Biochemist: The target is the AlpA family transcriptional regulator from Rhodobacterales, and the binder is a nanobody. Each chain is numbered sequentially from its first residue.

Target: MNKVNSDRLMTRQEVEERLGISKRFLEVSAAQKLGPALFRIGRSVRYSEADIRLWIDQQRDDLSA

Starting nanobody: EVQLVESGGGLVQAGGSLRLSCVASGITSIRVFQAWYRQPPGNERDWVATILGKNEFYADSVKGRFTVSRDNAKNTLYLQMNSLEPEDTATYYCWDYEYDIWGQGTLVTVSS

The structures and effects discussed here are computed, the effects from interface scores, and none was measured by experiment.

Biochemist: The first mutant changes two CDR1 residues of the starting design: I to E at position 30 and F to I at position 33. I30 only grazes the target's R60, while F33 lies against the target's L19 and I56. What happens?

Structural biologist: Predicted affinity falls sharply, so the starting design stays the best. The model finds no reliable placement for this mutant, so its new contacts can't be read. One plausible factor is that I33 lacks the aromatic ring that covered L19 and I56, but the two mutations can't be separated.

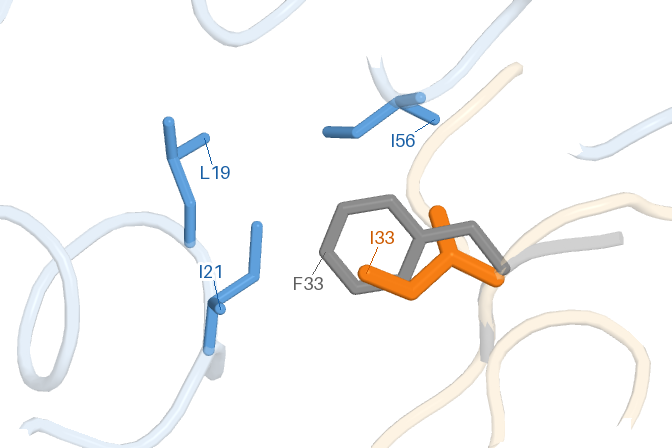
Close-up of F to I at position 33, with the old side chain in gray, the new one in orange and the target's L19, I21 and I56 in blue. Dashes in these pictures mark polar contacts in a single prediction; the description keeps to bonds found in a majority of the models.

Biochemist: Next, again from the starting design, come S to G at position 29 in CDR1 and E to D at position 98 in CDR3. S29 has no steady contact, and E98 forms a salt bridge with the target's R60. Does the pair matter?

Structural biologist: It is expected to be a stronger binder, by a plain margin, and becomes the best design so far. D98 keeps the salt bridge to R60, and its backbone gains an H-bond to the target's K3. G29 still touches nothing steadily. The new contact may help, but the pair was tested together, so neither mutation can claim the credit.

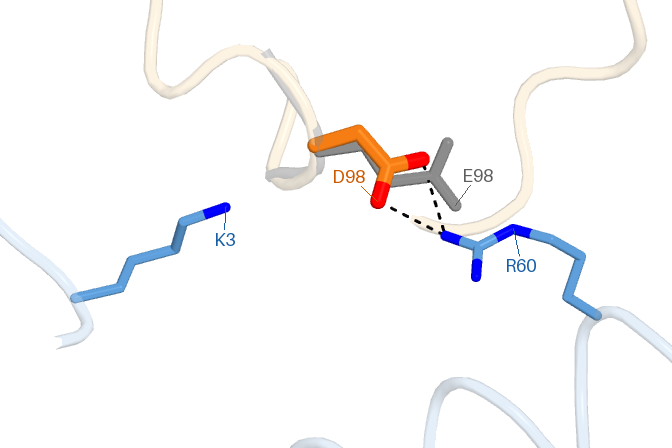
Close-up of E to D at position 98, with the target's K3 and R60.

Biochemist: Now T to N at position 50, in CDR2. The T50 side chain H-bonds to the backbone of the target's G20. Can N replace it?

Structural biologist: The score hardly moves, and the best design so far is kept. The binder shifts, and N50 leaves G20 to sit against the target's F25. F33 loses L19, Y37 loses its H-bond to the backbone of R18, and W47 loses E16. In exchange, I30 reaches R60, L63 and S64, so gains and losses probably offset each other.

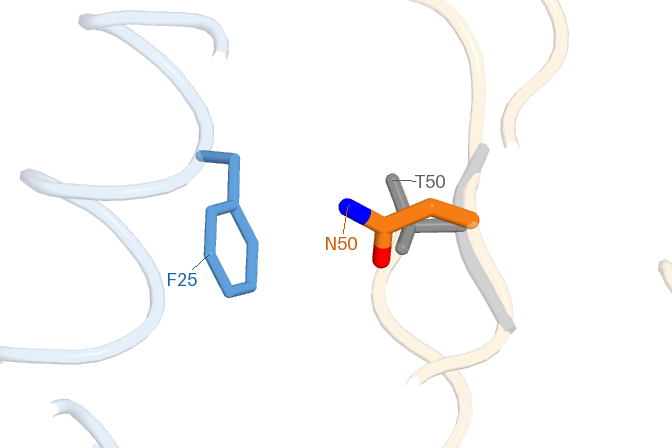
Close-up of T to N at position 50, with the old binder laid onto the new pose and the target's F25 shown.

Biochemist: What about Y to F at position 97, in CDR3? In the best design so far, Y97 touches K3, L19 and I56 of the target and H-bonds to R53.

Structural biologist: The mutant is far inferior by the score and is dropped. No dependable pose emerges. F keeps the aromatic ring but lacks the hydroxyl, so the likely problem is the loss of that polar group beside R53.

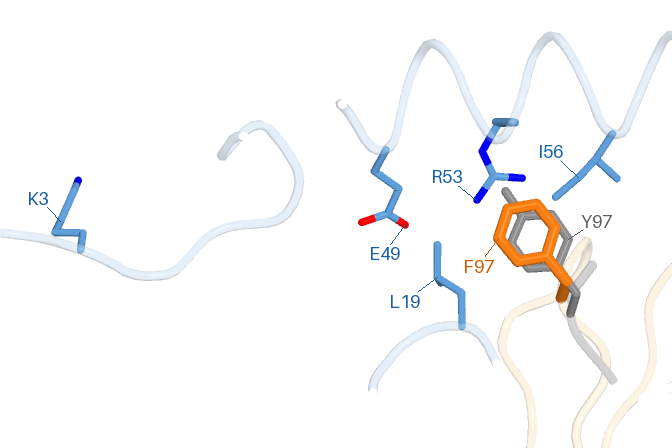
Close-up of Y to F at position 97, with the target's K3, L19, E49, R53 and I56.

Biochemist: Two CDR2 mutations come together next: T to D at position 50 and F to L at position 57. F57 sits against the target's I21, S22 and F25.

Structural biologist: The modelled interface deteriorates badly, and the best design so far stands. The binder shifts. D50 H-bonds to S22 and meets F25, but the T50 bond to G20 is gone. L57 now touches R24, F25 and V28, while F33 gives up L19 and I56. The new polar bond apparently doesn't repay those losses, though the blame can't be divided yet.

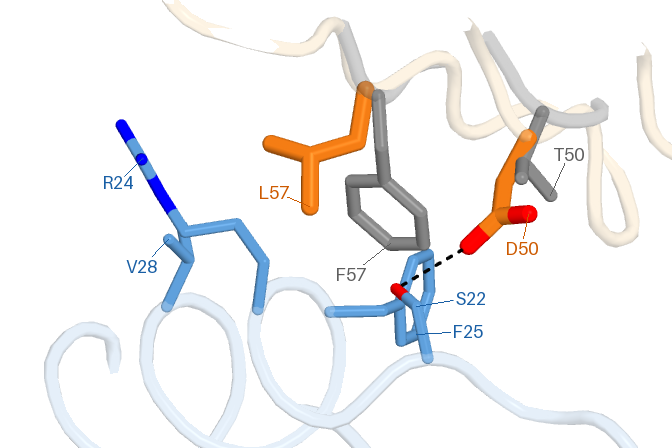
Close-up of T to D at position 50 and F to L at position 57, with the old binder laid onto the new pose and the target's S22, R24, F25 and V28.

Biochemist: Back to CDR3, with D to T at position 98. Is the charge needed there?

Structural biologist: It seems so: this single mutation is expected to reduce affinity greatly, and it isn't carried forward. The model gives no trustworthy pose. T is polar but uncharged, so it can't form the salt bridge that D98 makes with R60, which is the likeliest reason.

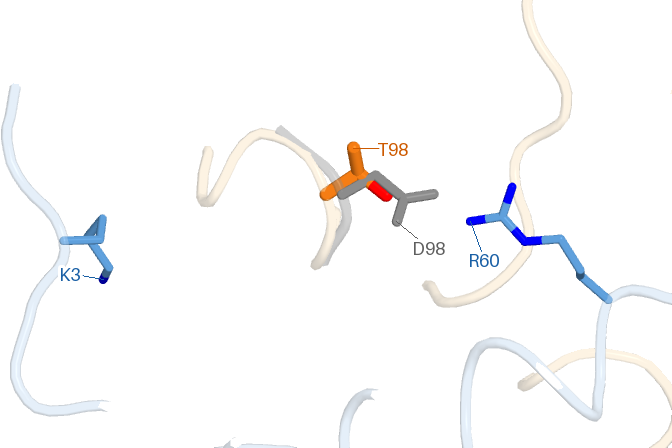
Close-up of D to T at position 98, with the target's K3 and R60.

Biochemist: The next mutant pairs T to L at position 50 with W to Y at position 95. W95, in CDR3, rests on the target's M1 and L19.

Structural biologist: Predicted affinity drops steeply, leaving the best design so far in place. Again there is no reliable pose. L50 can't make the side-chain H-bond to G20, and Y95 is a smaller aromatic than W. Either change could contribute.

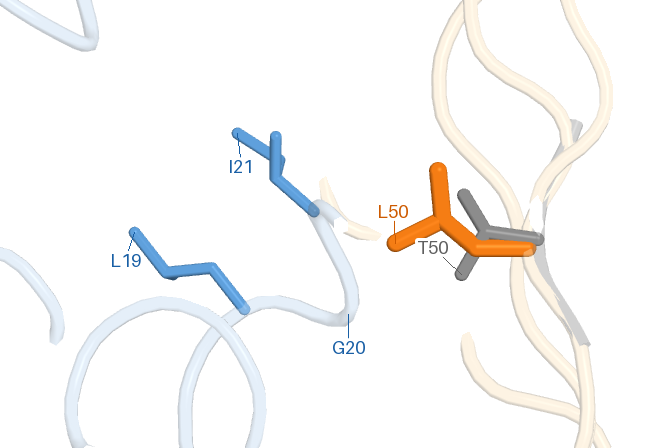
Close-up of T to L at position 50, laid onto the earlier design's pose, with the target's L19, G20 and I21.

Biochemist: Now F to L at position 57 is tried alone. Does it behave as it did beside D50?

Structural biologist: It is a weaker binder by prediction, but the fall is smaller than with D50, and the best design so far remains. L57 keeps I21 and F25 but loses S22. W47 gains an H-bond to the backbone of G20, yet L52 loses Q59 and W95 loses M1. The smaller, non-aromatic side chain probably fills this hydrophobic patch less well.

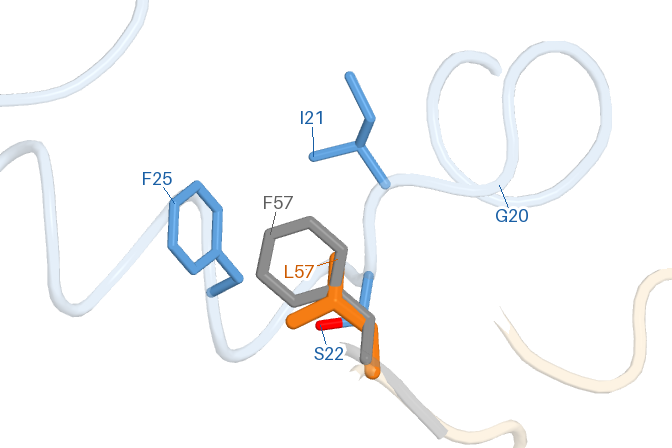
Close-up of F to L at position 57, with the target's G20, I21, S22 and F25.

Biochemist: And L57 combined with T to Q at position 50?

Structural biologist: This mutant is far inferior by the score, so it is set aside. The binder shifts, Q50 swaps G20 for F25, and L57 touches F25 and V28. F33 loses L19 and I56, and Y37 loses its bond to R18. L57 alone cost less, which suggests that Q50 adds harm, perhaps through the lost bond to G20.

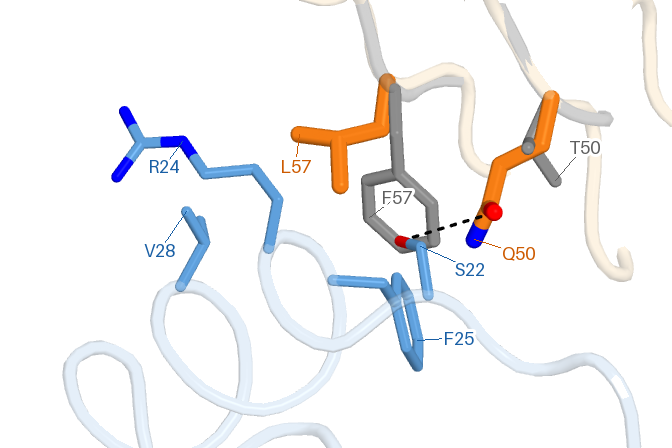
Close-up of T to Q at position 50 and F to L at position 57, with the old binder laid onto the new pose and the target's S22, R24, F25 and V28.

Biochemist: Consider D to V at position 100, in CDR3. D100 lies near the target's M1 and K3.

Structural biologist: The modelled interface deteriorates plainly, and the best design so far is unchanged. V100 has no steady contact, and the binder shifts, costing F33 its contact with L19 and Y37 its bond to R18. Losing a negative charge near K3 may be part of the reason.

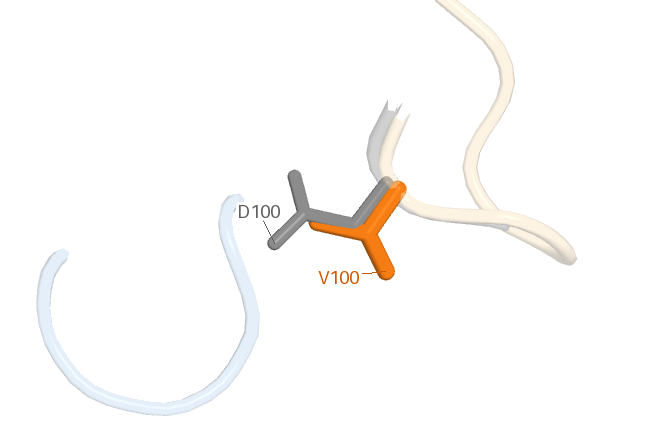
Close-up of D to V at position 100, with the old binder laid onto the new pose and no target residue close enough to be drawn.

Biochemist: Then two neighbours in CDR3 change together: Y to D at position 97 and D to Q at position 98.

Structural biologist: Predicted affinity collapses, and the mutant is discarded. No pose can be trusted. D97 has no aromatic ring to cover L19 and I56, and Q98 has no charge to pair with R60. Both losses probably hurt, but their shares are unknown.

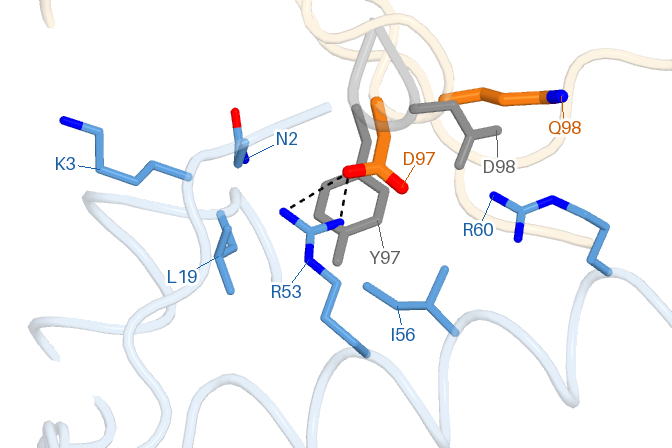
Close-up of Y to D at position 97 and D to Q at position 98, with the target's N2, K3, L19, R53, I56 and R60.

Biochemist: Position 33 returns, now as F to Q in the best design so far. This puts a polar side chain where F33 touched L19 and I56.

Structural biologist: This is expected to enhance affinity by a large margin, and it becomes the best design so far. The Q33 side chain H-bonds to the backbone of L19. I30 now makes a backbone H-bond to R60 and touches L63 and S64. Y37 loses its bond to R18, W95 loses M1, and Y97 loses its H-bond to R53. The polar bond at L19, with the better-seated I30, likely outweighs those losses.

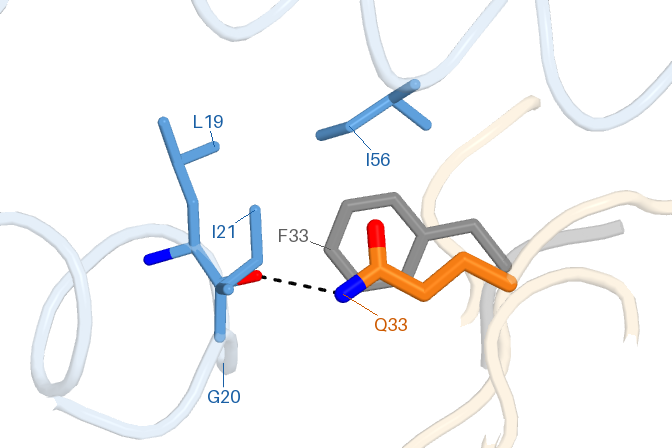
Close-up of F to Q at position 33, with the target's L19, G20, I21 and I56.

Biochemist: Starting from that design, what do I to P at position 30 and Q back to F at position 33 do?

Structural biologist: The pair is predicted to bind far more weakly, so Q33 stays. P30 has no steady contact, which removes everything I30 gave at R60, L63 and S64. F33 returns to L19 and I56 without the H-bond. Y97 regains R53 but loses its H-bond to D57. Losing both CDR1 anchors is the probable cause.

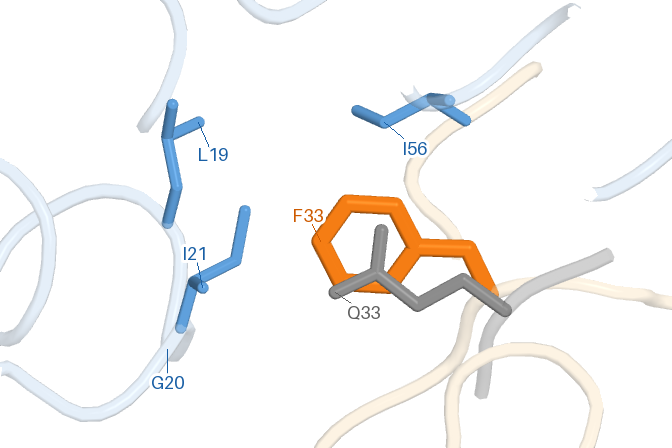
Close-up of Q to F at position 33, with the target's L19, G20, I21 and I56.

Biochemist: The next mutant joins N to R at position 55, in CDR2, with D to E at position 98. N55 merely brushes F25.

Structural biologist: It is inferior by the score, clearly though not drastically, and the best design so far holds. R55 gains F25, W55 and an H-bond to Q59, and E98 keeps the salt bridge with R60. The only listed loss is I30's contact with S64. These contacts don't explain the result.

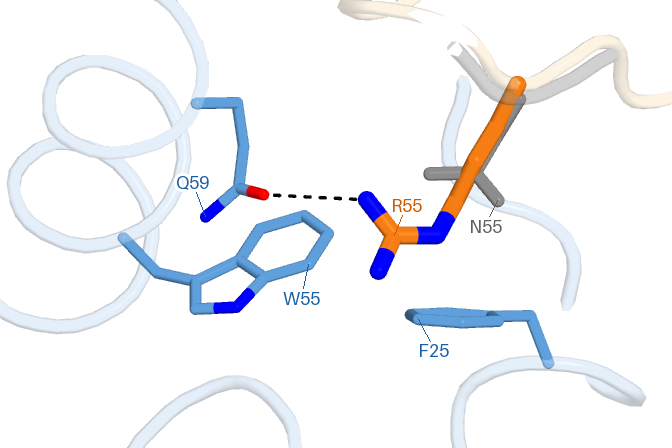
Close-up of N to R at position 55, with the target's F25, W55 and Q59.

Biochemist: How about V to A at position 32, in CDR1, with D to S at position 98? V32 touches I56, Q59 and R60.

Structural biologist: Predicted affinity falls heavily, and neither mutation is kept. A32 reaches only R60, and S98 scarcely meets R60. I30 loses its backbone H-bond there, and L52 loses I21. A smaller side chain and a missing charge would both be expected to loosen this side of the interface.

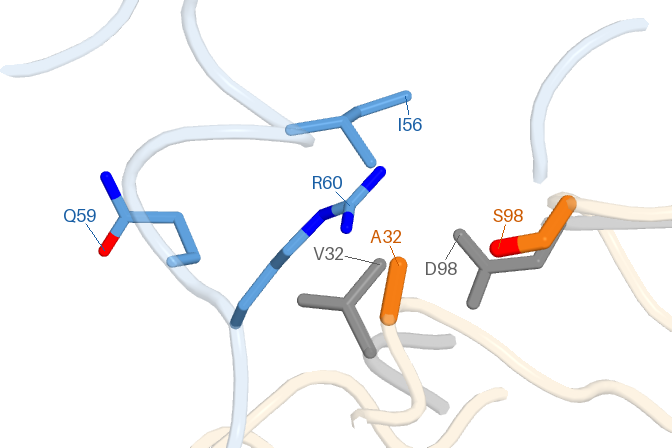
Close-up of V to A at position 32 and D to S at position 98, with the target's I56, Q59 and R60.

Biochemist: K to R at position 54, in CDR2, keeps the positive charge. K54 lies against L63. Is there a difference?

Structural biologist: Practically none, so the best design so far keeps K54. R54 stays on L63 and adds a side-chain H-bond to the backbone of D62. Why that extra bond brings no predicted gain isn't clear from the contacts.

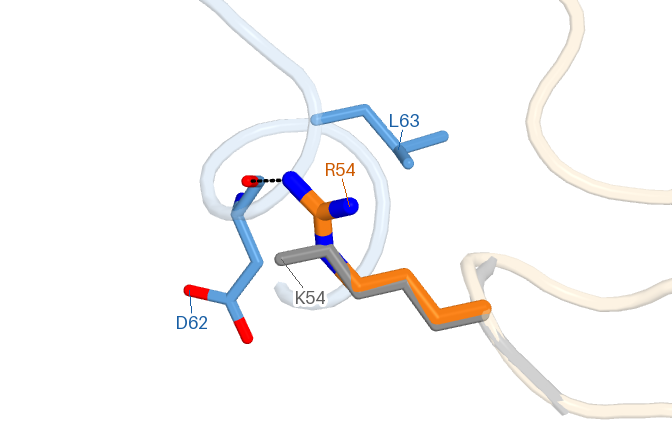
Close-up of K to R at position 54, with the target's D62 and L63.

Biochemist: Two CDR3 mutations follow: W to M at position 95 and Y to R at position 97. In the best design so far, W95 covers L19, and Y97 touches R53 and I56 and H-bonds to D57.

Structural biologist: The modelled interface deteriorates severely, and the mutant is rejected. It yields no dependable pose. Both aromatic rings are gone, and R97 would bring a positive charge towards R53, so a poorer fit is plausible. The two effects can't be told apart.

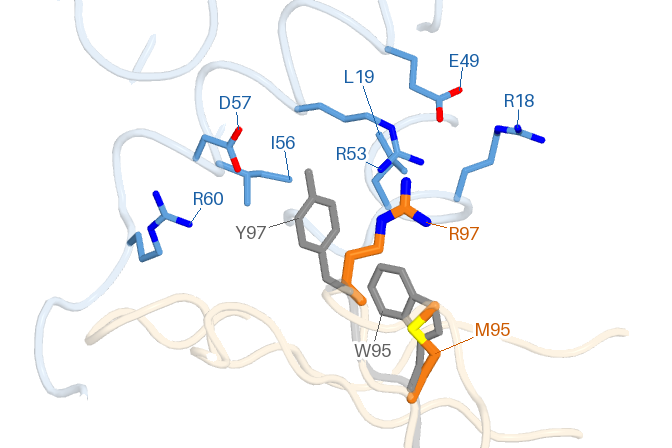
Close-up of W to M at position 95 and Y to R at position 97, with the target's R18, L19, E49, R53, I56, D57 and R60.

Biochemist: The last mutant combines F to G at position 57 with D to L at position 98.

Structural biologist: It is expected to be a much weaker binder, and the best design so far is retained. The binder lands in a different pose, where G57 is only marginally near Q32 and L34 and L98 has no steady contact. Removing a large aromatic and a charge together probably undoes the original placement.

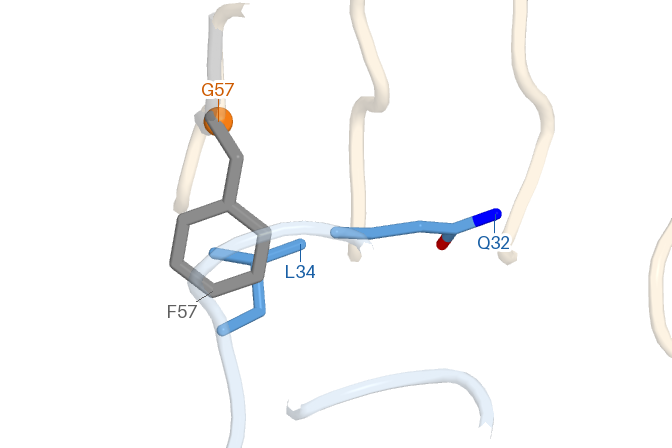
Close-up of F to G at position 57, with the old binder laid onto the new pose and the target's Q32 and L34.

Biochemist: Which design finishes as the overall best?

Structural biologist: The one carrying S29G, E98D and F33Q, which is predicted to bind far more strongly than the start.

Final nanobody: EVQLVESGGGLVQAGGSLRLSCVASGITGIRVQQAWYRQPPGNERDWVATILGKNEFYADSVKGRFTVSRDNAKNTLYLQMNSLEPEDTATYYCWDYDYDIWGQGTLVTVSS

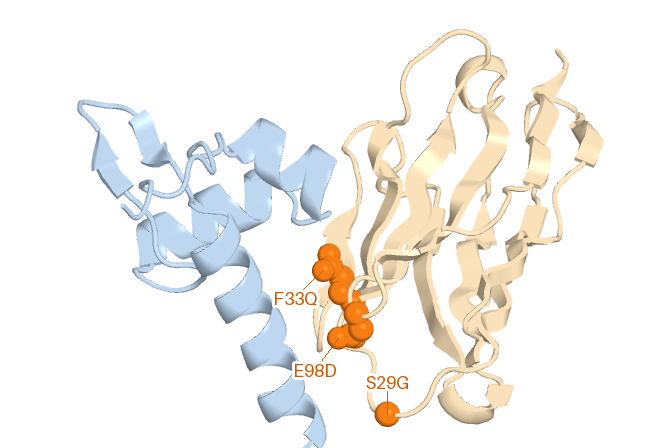
The whole final complex, with the target in pale blue, the binder in pale orange and the side chains that differ from the start as orange spheres.

Biochemist: So what does this target want from a binder?

Structural biologist: The predictions favor an acid at position 98 to pair with R60. T fails there alone, and the other uncharged replacements fail in pairs. D looks preferable to E, though that was never tested alone. Position 97 wants Y, with both ring and hydroxyl, since even F is costly.

At position 33, favor Q, which bonds to the backbone of L19, over F. At position 57, keep a large aromatic against I21, S22 and F25, because L alone is worse.

T suits position 50, beside G20. N is about equal, while D, Q and L appear only in losing pairs. I30, V32 and W95 look worth keeping for their contacts, but they too were changed only in pairs. K and R serve equally at position 54. D100 is better kept than changed to V, though its role in the final interface is unclear.

Above all, avoid losing the negative charge facing R60 or the hydroxyl of Y97, and don't count on an added H-bond to improve the prediction: R54 and R55 each gained one without benefit.